User: What chemical problem does this site on maleylpyruvate isomerase from Roseobacteraceae pose for a binder?

Expert: The surface is largely helical and mixes leucines and alanines with arginines and other polar residues. A binder has to cover the nonpolar patches while giving nearby polar groups partners in exchange for the water they lose. All structures and outcomes here are computed predictions, with no assay behind them.

User: These are the sequences for the target and a 69-residue minibinder.

Target: MPPGASKQAALDLLKERQGKGARYDAPDAPGADLLLARRGTAFFARKLNELSDSDLDKPSLCDGWSRRHVIADICFSARAQAIALKKLREPLTLEEETWTPDLALGITLPPHALRHLFDHTAIHLNVEYRDLTNDDWQRSLALGPDSALPVRELPIRRAQEIWLAAYHLAVDVRLLDLPDFQKRTNS

Starting binder: SFDFEKIKSSVSSMNDEQVEALLEKLANEMLEIVKEGDEEKFEEFLDKAKEALGIHNLQLLYDAFEELV

Folding the sequences together gives this model.
């Protein structure tokens, strides 16, 4: 078998298993920050998997919040970001345009539905990151008439929130287990 | 030589460094299977990895393999 041919066939198979959408980040995408956000998502998922369904009702490290609150909050943050990013590329559906987070409702989901919500919102956000072009990464999201958030800052903000959320789940995560975000705040 | 049932039962308790080490080992095995030219074995390995790791850690495995090759 020629060198490289079987490696390319394996890469093609992996692309097919990953489904539709862009298979690679745009060349100008903030690759290090994206990797950190993706590692944070996988880390959060592992900590969530340590919790039984009844454990979800118990307190988090966030004052006044159960673990359900932490999970629903990080899900809705992902969904809000994904919708905002999609708007850069194409029109939103009516459902997307009218969607707003409802934490009080989100925490009432049955455990299986809440776990599925996490998987779905995390995957959705990752698809939206991969679908951004180089030009999209140079743009900003409007937060208000005089306020904007650079698109390229979104991955590190997601990483910061998801890694901290994993700590807040109260599943024996120490602050020393989190990435050192101070080194990344100036890039 | 991977015990996927053991991996499935233990992966949730791993820290990030332990998972990265596991993914590196799995990615290297994927490369060895590719060198054997056995596409069916490669797909079976991926199916077992998916069941053991879950969708988020599986994506990290794909990334590690793609960087390896």
């Amino acid at each position: 078998m020629p060198p490289g041919a079987s490696k390319q066939a394996a890469l093609d198979l992996l692309k097919e298993r990953q489904g539709k959408g862009a298979r690679y980040d745009a060349p100008d995408a903030p690759g290090a920050d994206l990797l950190l956000a993706r590692r944070g998502t996988a880390f959060f998922a592992r900590k969530l998997n340590e919790l039984s369904d009844s454990d979800l009702d118990k307190p988090s490290l966030c004052d006044g919040w159960s673990r359900r609150h932490v999970i629903a909050d990080i899900c809705f943050s992902a969904r809000a970001q994904a919708i905002a990013l999609k708007k850069l590329r194409e029109p939103l559906t009516l459902e997307e345009e009218t969607w707003t987070p409802d934490l009080a409702l989100g925490i009432t989901l049955p455990p299986h539905a809440l776990r599925h919500l996490f998987d779905h919102t995390a995957i959705h956000l990752n698809v939206e990151y991969r679908d951004l072009t180089n030009d999209d990464w140079q743009r900003s999201l409007a937060l208000g008439p005089d306020s904007a958030l650079p698109v390229r800052e979104l991955p590190i903000r997601r990483a910061q929130e998801i890694w901290l959320a994993a700590y807040h789940l109260a599943v024996d995560v120490r602050l020393l287990d989190l990435p050192d975000f101070q080194k990344r705040t100036n890039s | 030589s991977f015990d996927f049932e053991k991996i499935k039962s233990s992966v949730s308790s791993m820290n990030d460094e332990q998972v990265e080490a596991l993914l590196e080992k799995l990615a290297n095995e994927m490369l060895e299977i590719v060198k054997e030219g056995d596409e069916e074995k490669f797909e079976e390995f991926l199916d077992k990895a998916k069941e053991a790791l879950g969708i988020h850690n599986l994506q990290l495995l794909y990334d590690a393999f793609e960087e390896l090759v």

Each candidate makes one replacement in the baseline, the best binder so far. Would serine 12 to asparagine be a step backward?

Expert: No, it is predicted to be a large step forward. The binder's Ser12, in helix 1, only grazes the target's Arg46, Lys47, Asn49 and Glu50. Asparagine rests against Arg46 and Asn49 and hydrogen-bonds to Asn49, probably because its amide reaches farther than serine's hydroxyl. The binder's Val34 also picks up the target's Ala10. This candidate becomes the baseline.

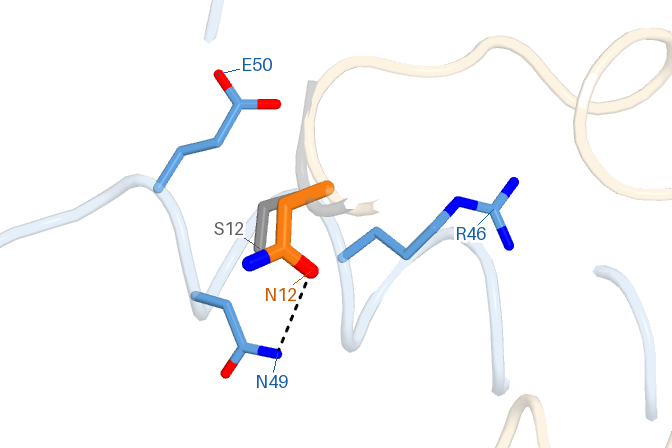
Serine 12 to asparagine, with the old side chain in gray, the new one in orange, and the target's Arg46, Asn49 and Glu50 in blue. Each close-up shows one of several predicted models, with close polar atoms joined by dashes; the text follows the consensus of the predictions, so the two can differ.

User: Does asparagine 12 to histidine improve binding, or is it a liability?

Expert: It's a serious liability in the prediction. Histidine lies against the target's Asn49 and Glu50, giving up the Arg46 contact and the hydrogen bond to Asn49. A salt bridge from the binder's Glu43 to the target's Arg17 also disappears. The ring seems unable to reproduce the amide's geometry, so Asn12 stays.

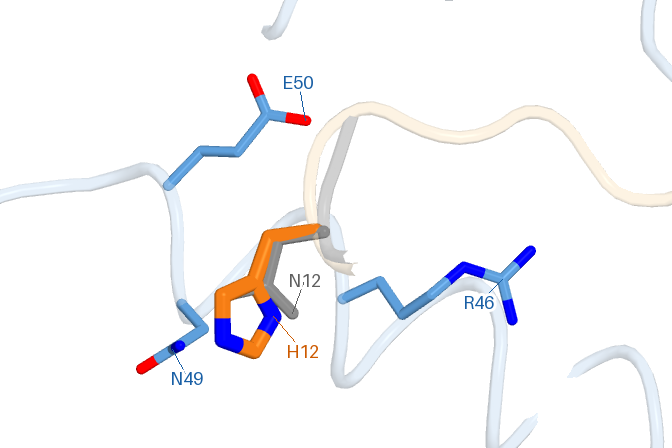
Asparagine 12 to histidine, beside the target's Arg46, Asn49 and Glu50.

User: Is glutamate 66 to arginine predicted to strengthen or weaken binding?

Expert: It is predicted to strengthen it. Glu66, in the binder's helix 4, touches the target's Leu11 and Tyr24 and hydrogen-bonds to Gln18. Arginine reverses the charge, keeps the Tyr24 contact and a bond to Gln18, and lets go of Leu11. These contacts don't account for the gain. Arg66 joins Asn12 in the baseline.

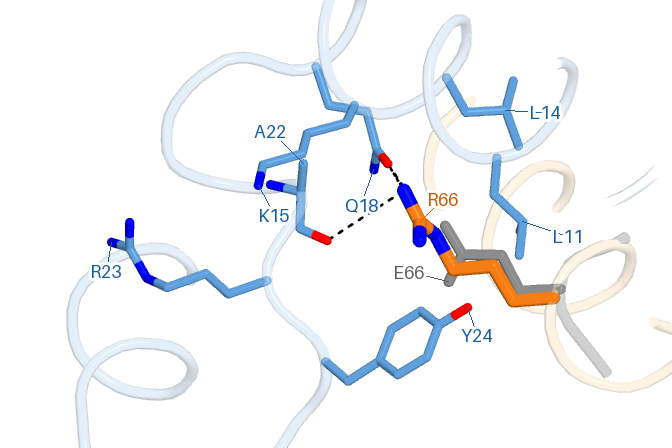
Glutamate 66 to arginine, near the target's Leu11, Gln18 and Tyr24.

User: Were the binder to carry arginine 66 to isoleucine, how would it fare?

Expert: Likely worse than the baseline. The modelled binder docks differently, with Ile66 against the target's Ala113, His116, Leu117 and His120 and a backbone hydrogen bond to Arg79. A short, branched hydrocarbon may be unable to hold arginine's place by the target's Gln18 and Tyr24. Arg66 remains.

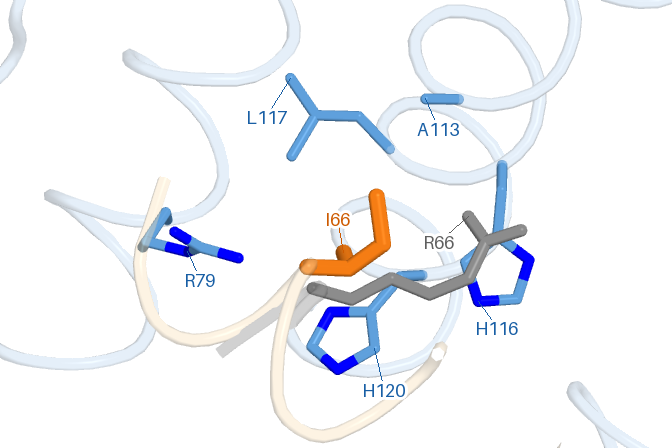
Arginine 66 to isoleucine, with the old binder overlaid on the new pose by the target's Arg79, Ala113, His116, Leu117 and His120.

User: What consequence does arginine 66 to alanine have?

Expert: Predicted binding becomes much weaker. The binder again leaves the target's Gln18 and Tyr24, with Ala66 touching the target's His120 and making a backbone hydrogen bond to Arg79. A methyl group presumably offers too little reach or polarity to maintain the original arrangement. The baseline stands.

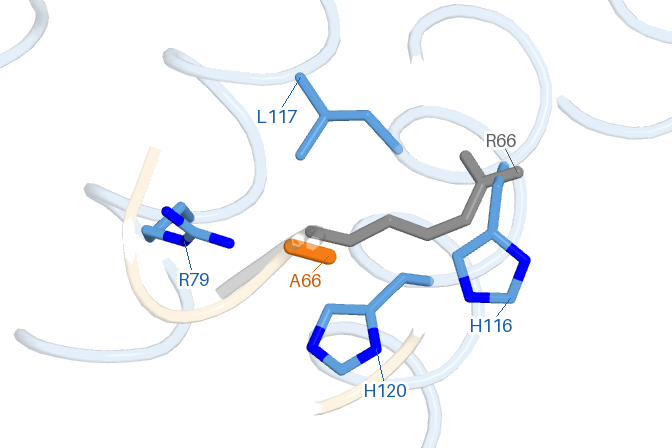
Arginine 66 to alanine, with the old binder overlaid on the new pose by the target's Arg79 and His120.

User: Would phenylalanine 65 to glycine set the binder back?

Expert: Yes, predicted binding worsens sharply. The binder's Phe65 covers the target's Ala10 and Leu14, whereas glycine scarcely reaches Leu14. The binder's Phe42 also slips off that pair toward the target's Arg17. Losing the ring probably exposes a nonpolar patch, and glycine may loosen helix 4 as well. Phe65 is kept.

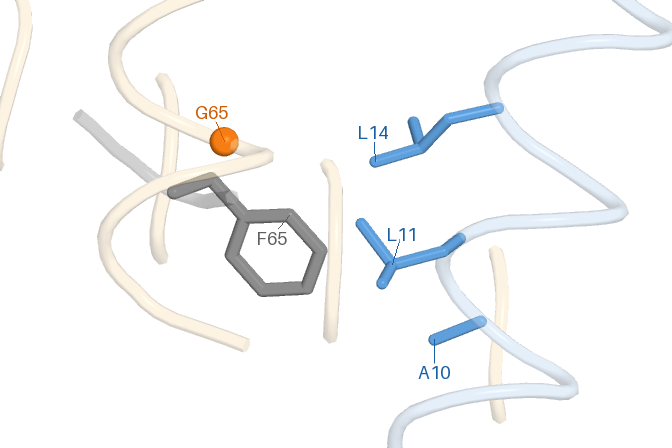
Phenylalanine 65 to glycine, opposite the target's Ala10, Leu11 and Leu14.

User: Does leucine 31 to aspartate help or hurt?

Expert: Neither; it is predicted to be neutral. Leu31, in the binder's helix 2, only brushes the target's Lys7, and aspartate forms a salt bridge with it. Meanwhile a backbone hydrogen bond between the binder's Asn12 and the target's Lys47 is lost. The changes may cancel, or a charge pair at the watery edge may be worth little. The baseline keeps Leu31.

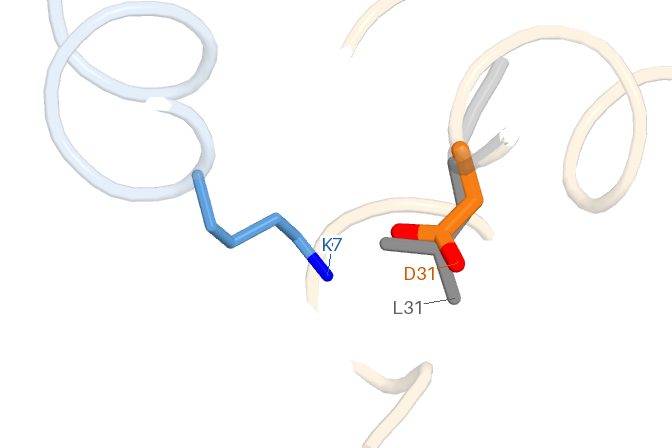
Leucine 31 to aspartate, next to the target's Lys7.

User: Should tyrosine 62 to glutamate strengthen or weaken binding?

Expert: The prediction is stronger binding. Both side chains sit against the target's Leu14 and Gln18, but tyrosine hydrogen-bonds to Arg17 and glutamate to Gln18. The binder's Glu39, Glu43 and Arg66 gain contact with the target's Leu13, Arg17 and Leu14, respectively, while some other packing is lost. A slimmer, acidic side chain may let helices 3 and 4 settle better on this arginine-bearing surface. Glu62 enters the baseline.

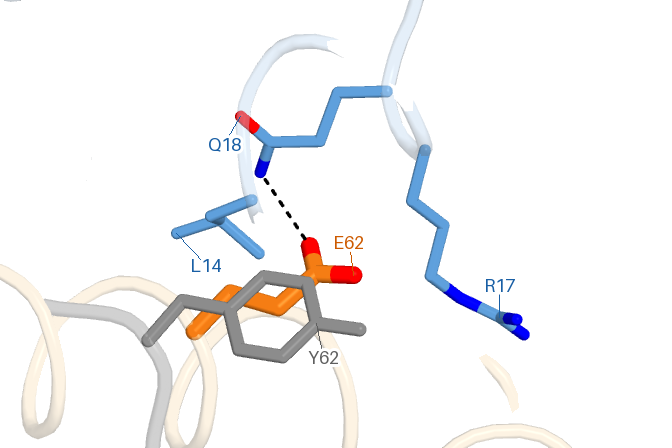
Tyrosine 62 to glutamate, facing the target's Leu14, Arg17 and Gln18.

User: How would a candidate with arginine 66 to proline compare?

Expert: It would likely do worse than the baseline, where Arg66 now lies along the target's Leu11, Leu14 and Tyr24. Proline retains only Tyr24, and the pose shifts. The binder's Asp16 gains a salt bridge to the target's Arg46, but its Glu39 and Phe42 leave the target's Leu13. Proline lacks reach and a backbone NH, so it may also disturb helix 4. It isn't adopted.

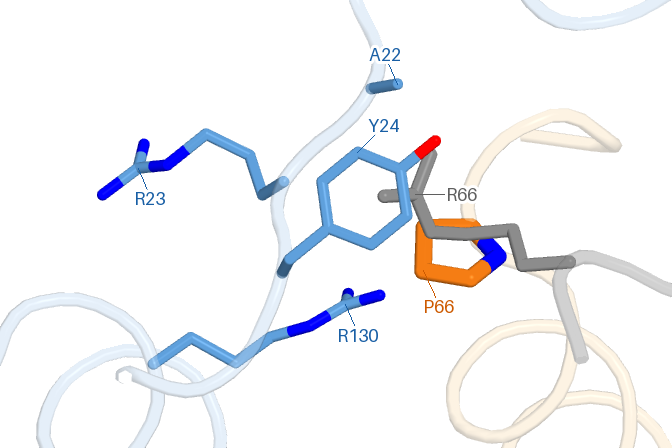
Arginine 66 to proline, with the old binder overlaid on the new pose by the target's Ala22, Arg23, Tyr24 and Arg130.

User: What does asparagine 12 to tyrosine do to binding?

Expert: Computed binding becomes far weaker. Tyrosine still touches the target's Arg46 and Asn49, but the hydrogen bond to Asn49 and the backbone bond to Lys47 are gone. As with histidine, a ring appears to be a poor substitute for the small amide. Asn12 stays.

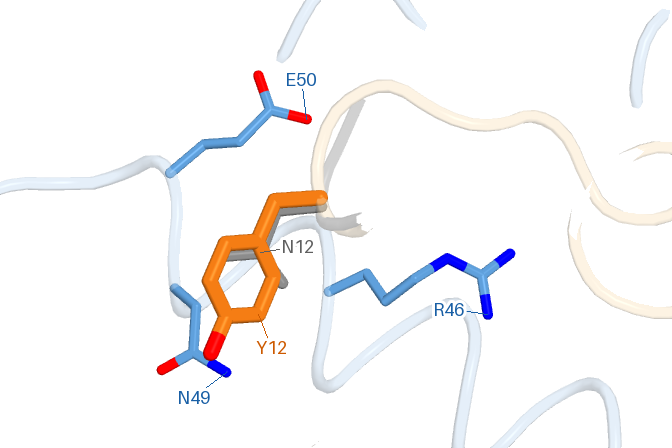
Asparagine 12 to tyrosine, beside the target's Arg46, Asn49 and Glu50.

User: Would asparagine 12 to glutamine be a step backward?

Expert: Yes, predicted binding worsens, though less than with the rings. Glutamine preserves contact with the target's Arg46 and Asn49 but loses the hydrogen bonds to Asn49 and Lys47. It has the same amide on a chain one carbon longer, which suggests that placement matters as well as chemistry. The baseline is unchanged.

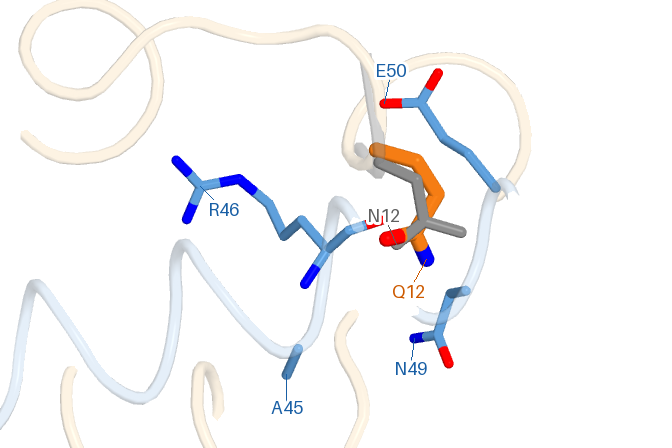
Asparagine 12 to glutamine, near the target's Ala45, Arg46, Asn49 and Glu50.

User: Is arginine 66 to phenylalanine an improvement or a liability?

Expert: A major liability, as modelled. The position abandons the target's Leu11, Leu14 and Tyr24 for the contacts isoleucine makes: Ala113, His116, Leu117 and His120, with a backbone hydrogen bond to Arg79. Nonpolar bulk alone apparently can't hold the original pose. Arg66 is retained.

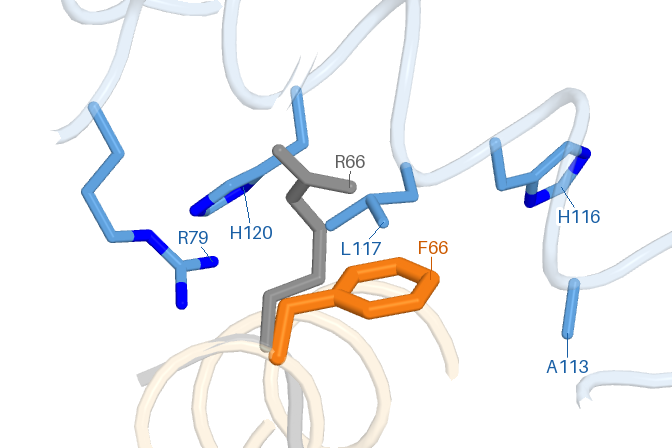
Arginine 66 to phenylalanine, with the old binder overlaid on the new pose by the target's Arg79, Ala113, His116, Leu117 and His120.

User: Is leucine 46 to alanine expected to strengthen or weaken binding?

Expert: Neither; predicted binding stays about the same. This position in the binder's helix 3 touches the target's Arg17 with either side chain, so leucine's extra bulk seems dispensable. Elsewhere, the binder's Phe42 loses the target's Leu14, while its Ser13 gains a backbone hydrogen bond to the target's Glu50. The baseline keeps Leu46.

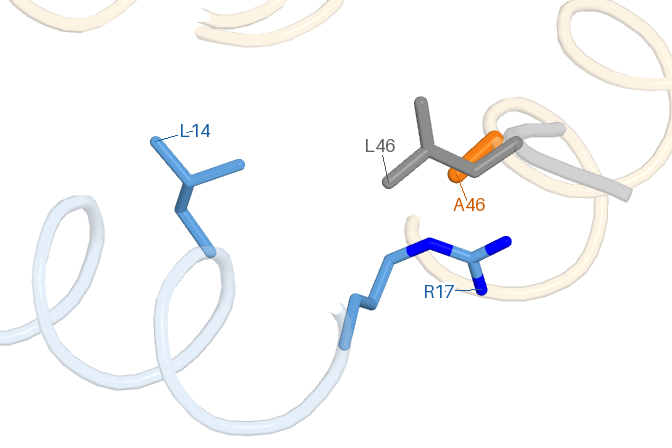
Leucine 46 to alanine, opposite the target's Leu14 and Arg17.

User: Were the binder to carry histidine 56 to glycine, how would it fare?

Expert: Likely far worse than the baseline. His56, in the binder's helix 4, nestles among the target's Thr41, Ala42, Ala45 and Phe118 and hydrogen-bonds to Asp119. With glycine, no reliable docking arrangement emerges, so there are no new contacts to interpret. Histidine plausibly anchors the binder by combining a snug ring with a polar bond, and it stays.

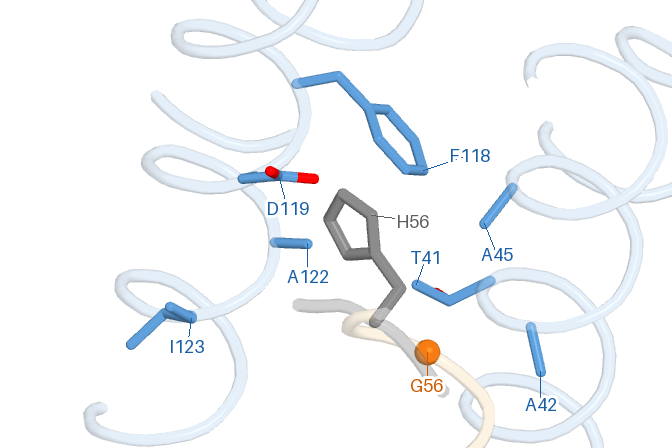
Histidine 56 to glycine, with the target's Thr41, Ala42, Ala45, Phe118 and Asp119.

User: What consequence does glutamate 43 to histidine have?

Expert: Essentially none for predicted binding. The binder's Glu43 leans on the target's Arg17 and forms a salt bridge with it. Histidine keeps the contact and makes a backbone hydrogen bond instead, while the binder's Phe42 loses the target's Leu14. This particular charge pair therefore looks replaceable. Glu43 remains in the baseline.

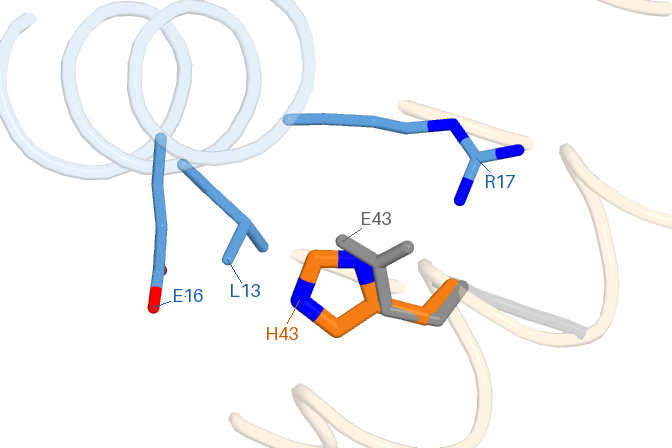
Glutamate 43 to histidine, near the target's Leu13, Glu16 and Arg17.

User: Would arginine 66 to leucine be a setback?

Expert: Yes, predicted binding declines. Leucine stays against the target's Leu14 and Tyr24 but misses Leu11. The binder's Glu62 also loses packing with the target's Gln18, and its Asn12 loses the backbone bond to the target's Lys47. Leucine seems to mimic only part of arginine's long chain, and it lacks the charged tip. It isn't carried forward.

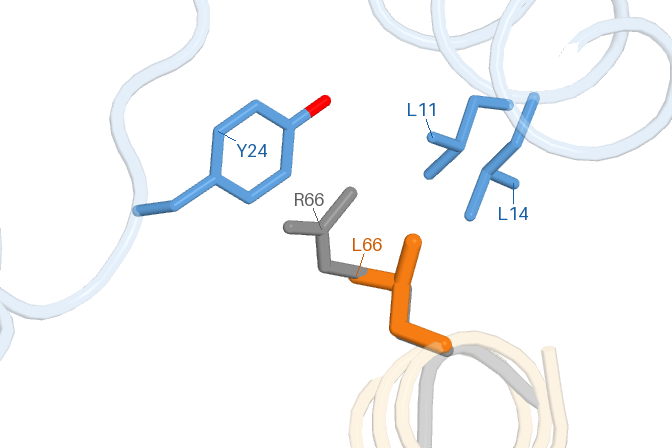
Arginine 66 to leucine, against the target's Leu11, Leu14 and Tyr24.

User: Which design comes out best, and what does this target want?

Expert: The best combines serine 12 to asparagine, glutamate 66 to arginine and tyrosine 62 to glutamate. It is predicted to bind far better than the starting binder, with a confidently modelled interface.

Final binder: SFDFEKIKSSVNSMNDEQVEALLEKLANEMLEIVKEGDEEKFEEFLDKAKEALGIHNLQLLEDAFRELV

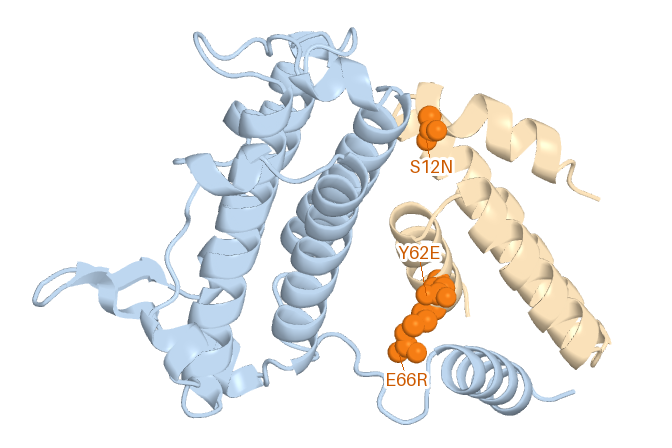
The whole final complex, with the target in pale blue, the binder in pale orange and the side chains that differ from the start as orange spheres.

The predictions favor a binder whose helix 4 carries much of the interface. That means histidine at 56 to fit by the target's Phe118 and bond to Asp119, and a large nonpolar group at 65 over the target's Ala10 and Leu14. They also favor glutamate at 62 toward the target's Gln18, and arginine's long, charged side chain at 66 along the target's Leu11, Leu14 and Tyr24. In helix 1, position 12 does best with asparagine's short amide bonding to the target's Asn49.

Binder positions 31, 43 and 46 tolerate the replacements tried, and an added salt bridge need not help. The predictions argue against glycine at 56 or 65, rings or a longer amide at 12, and proline or purely nonpolar side chains at 66.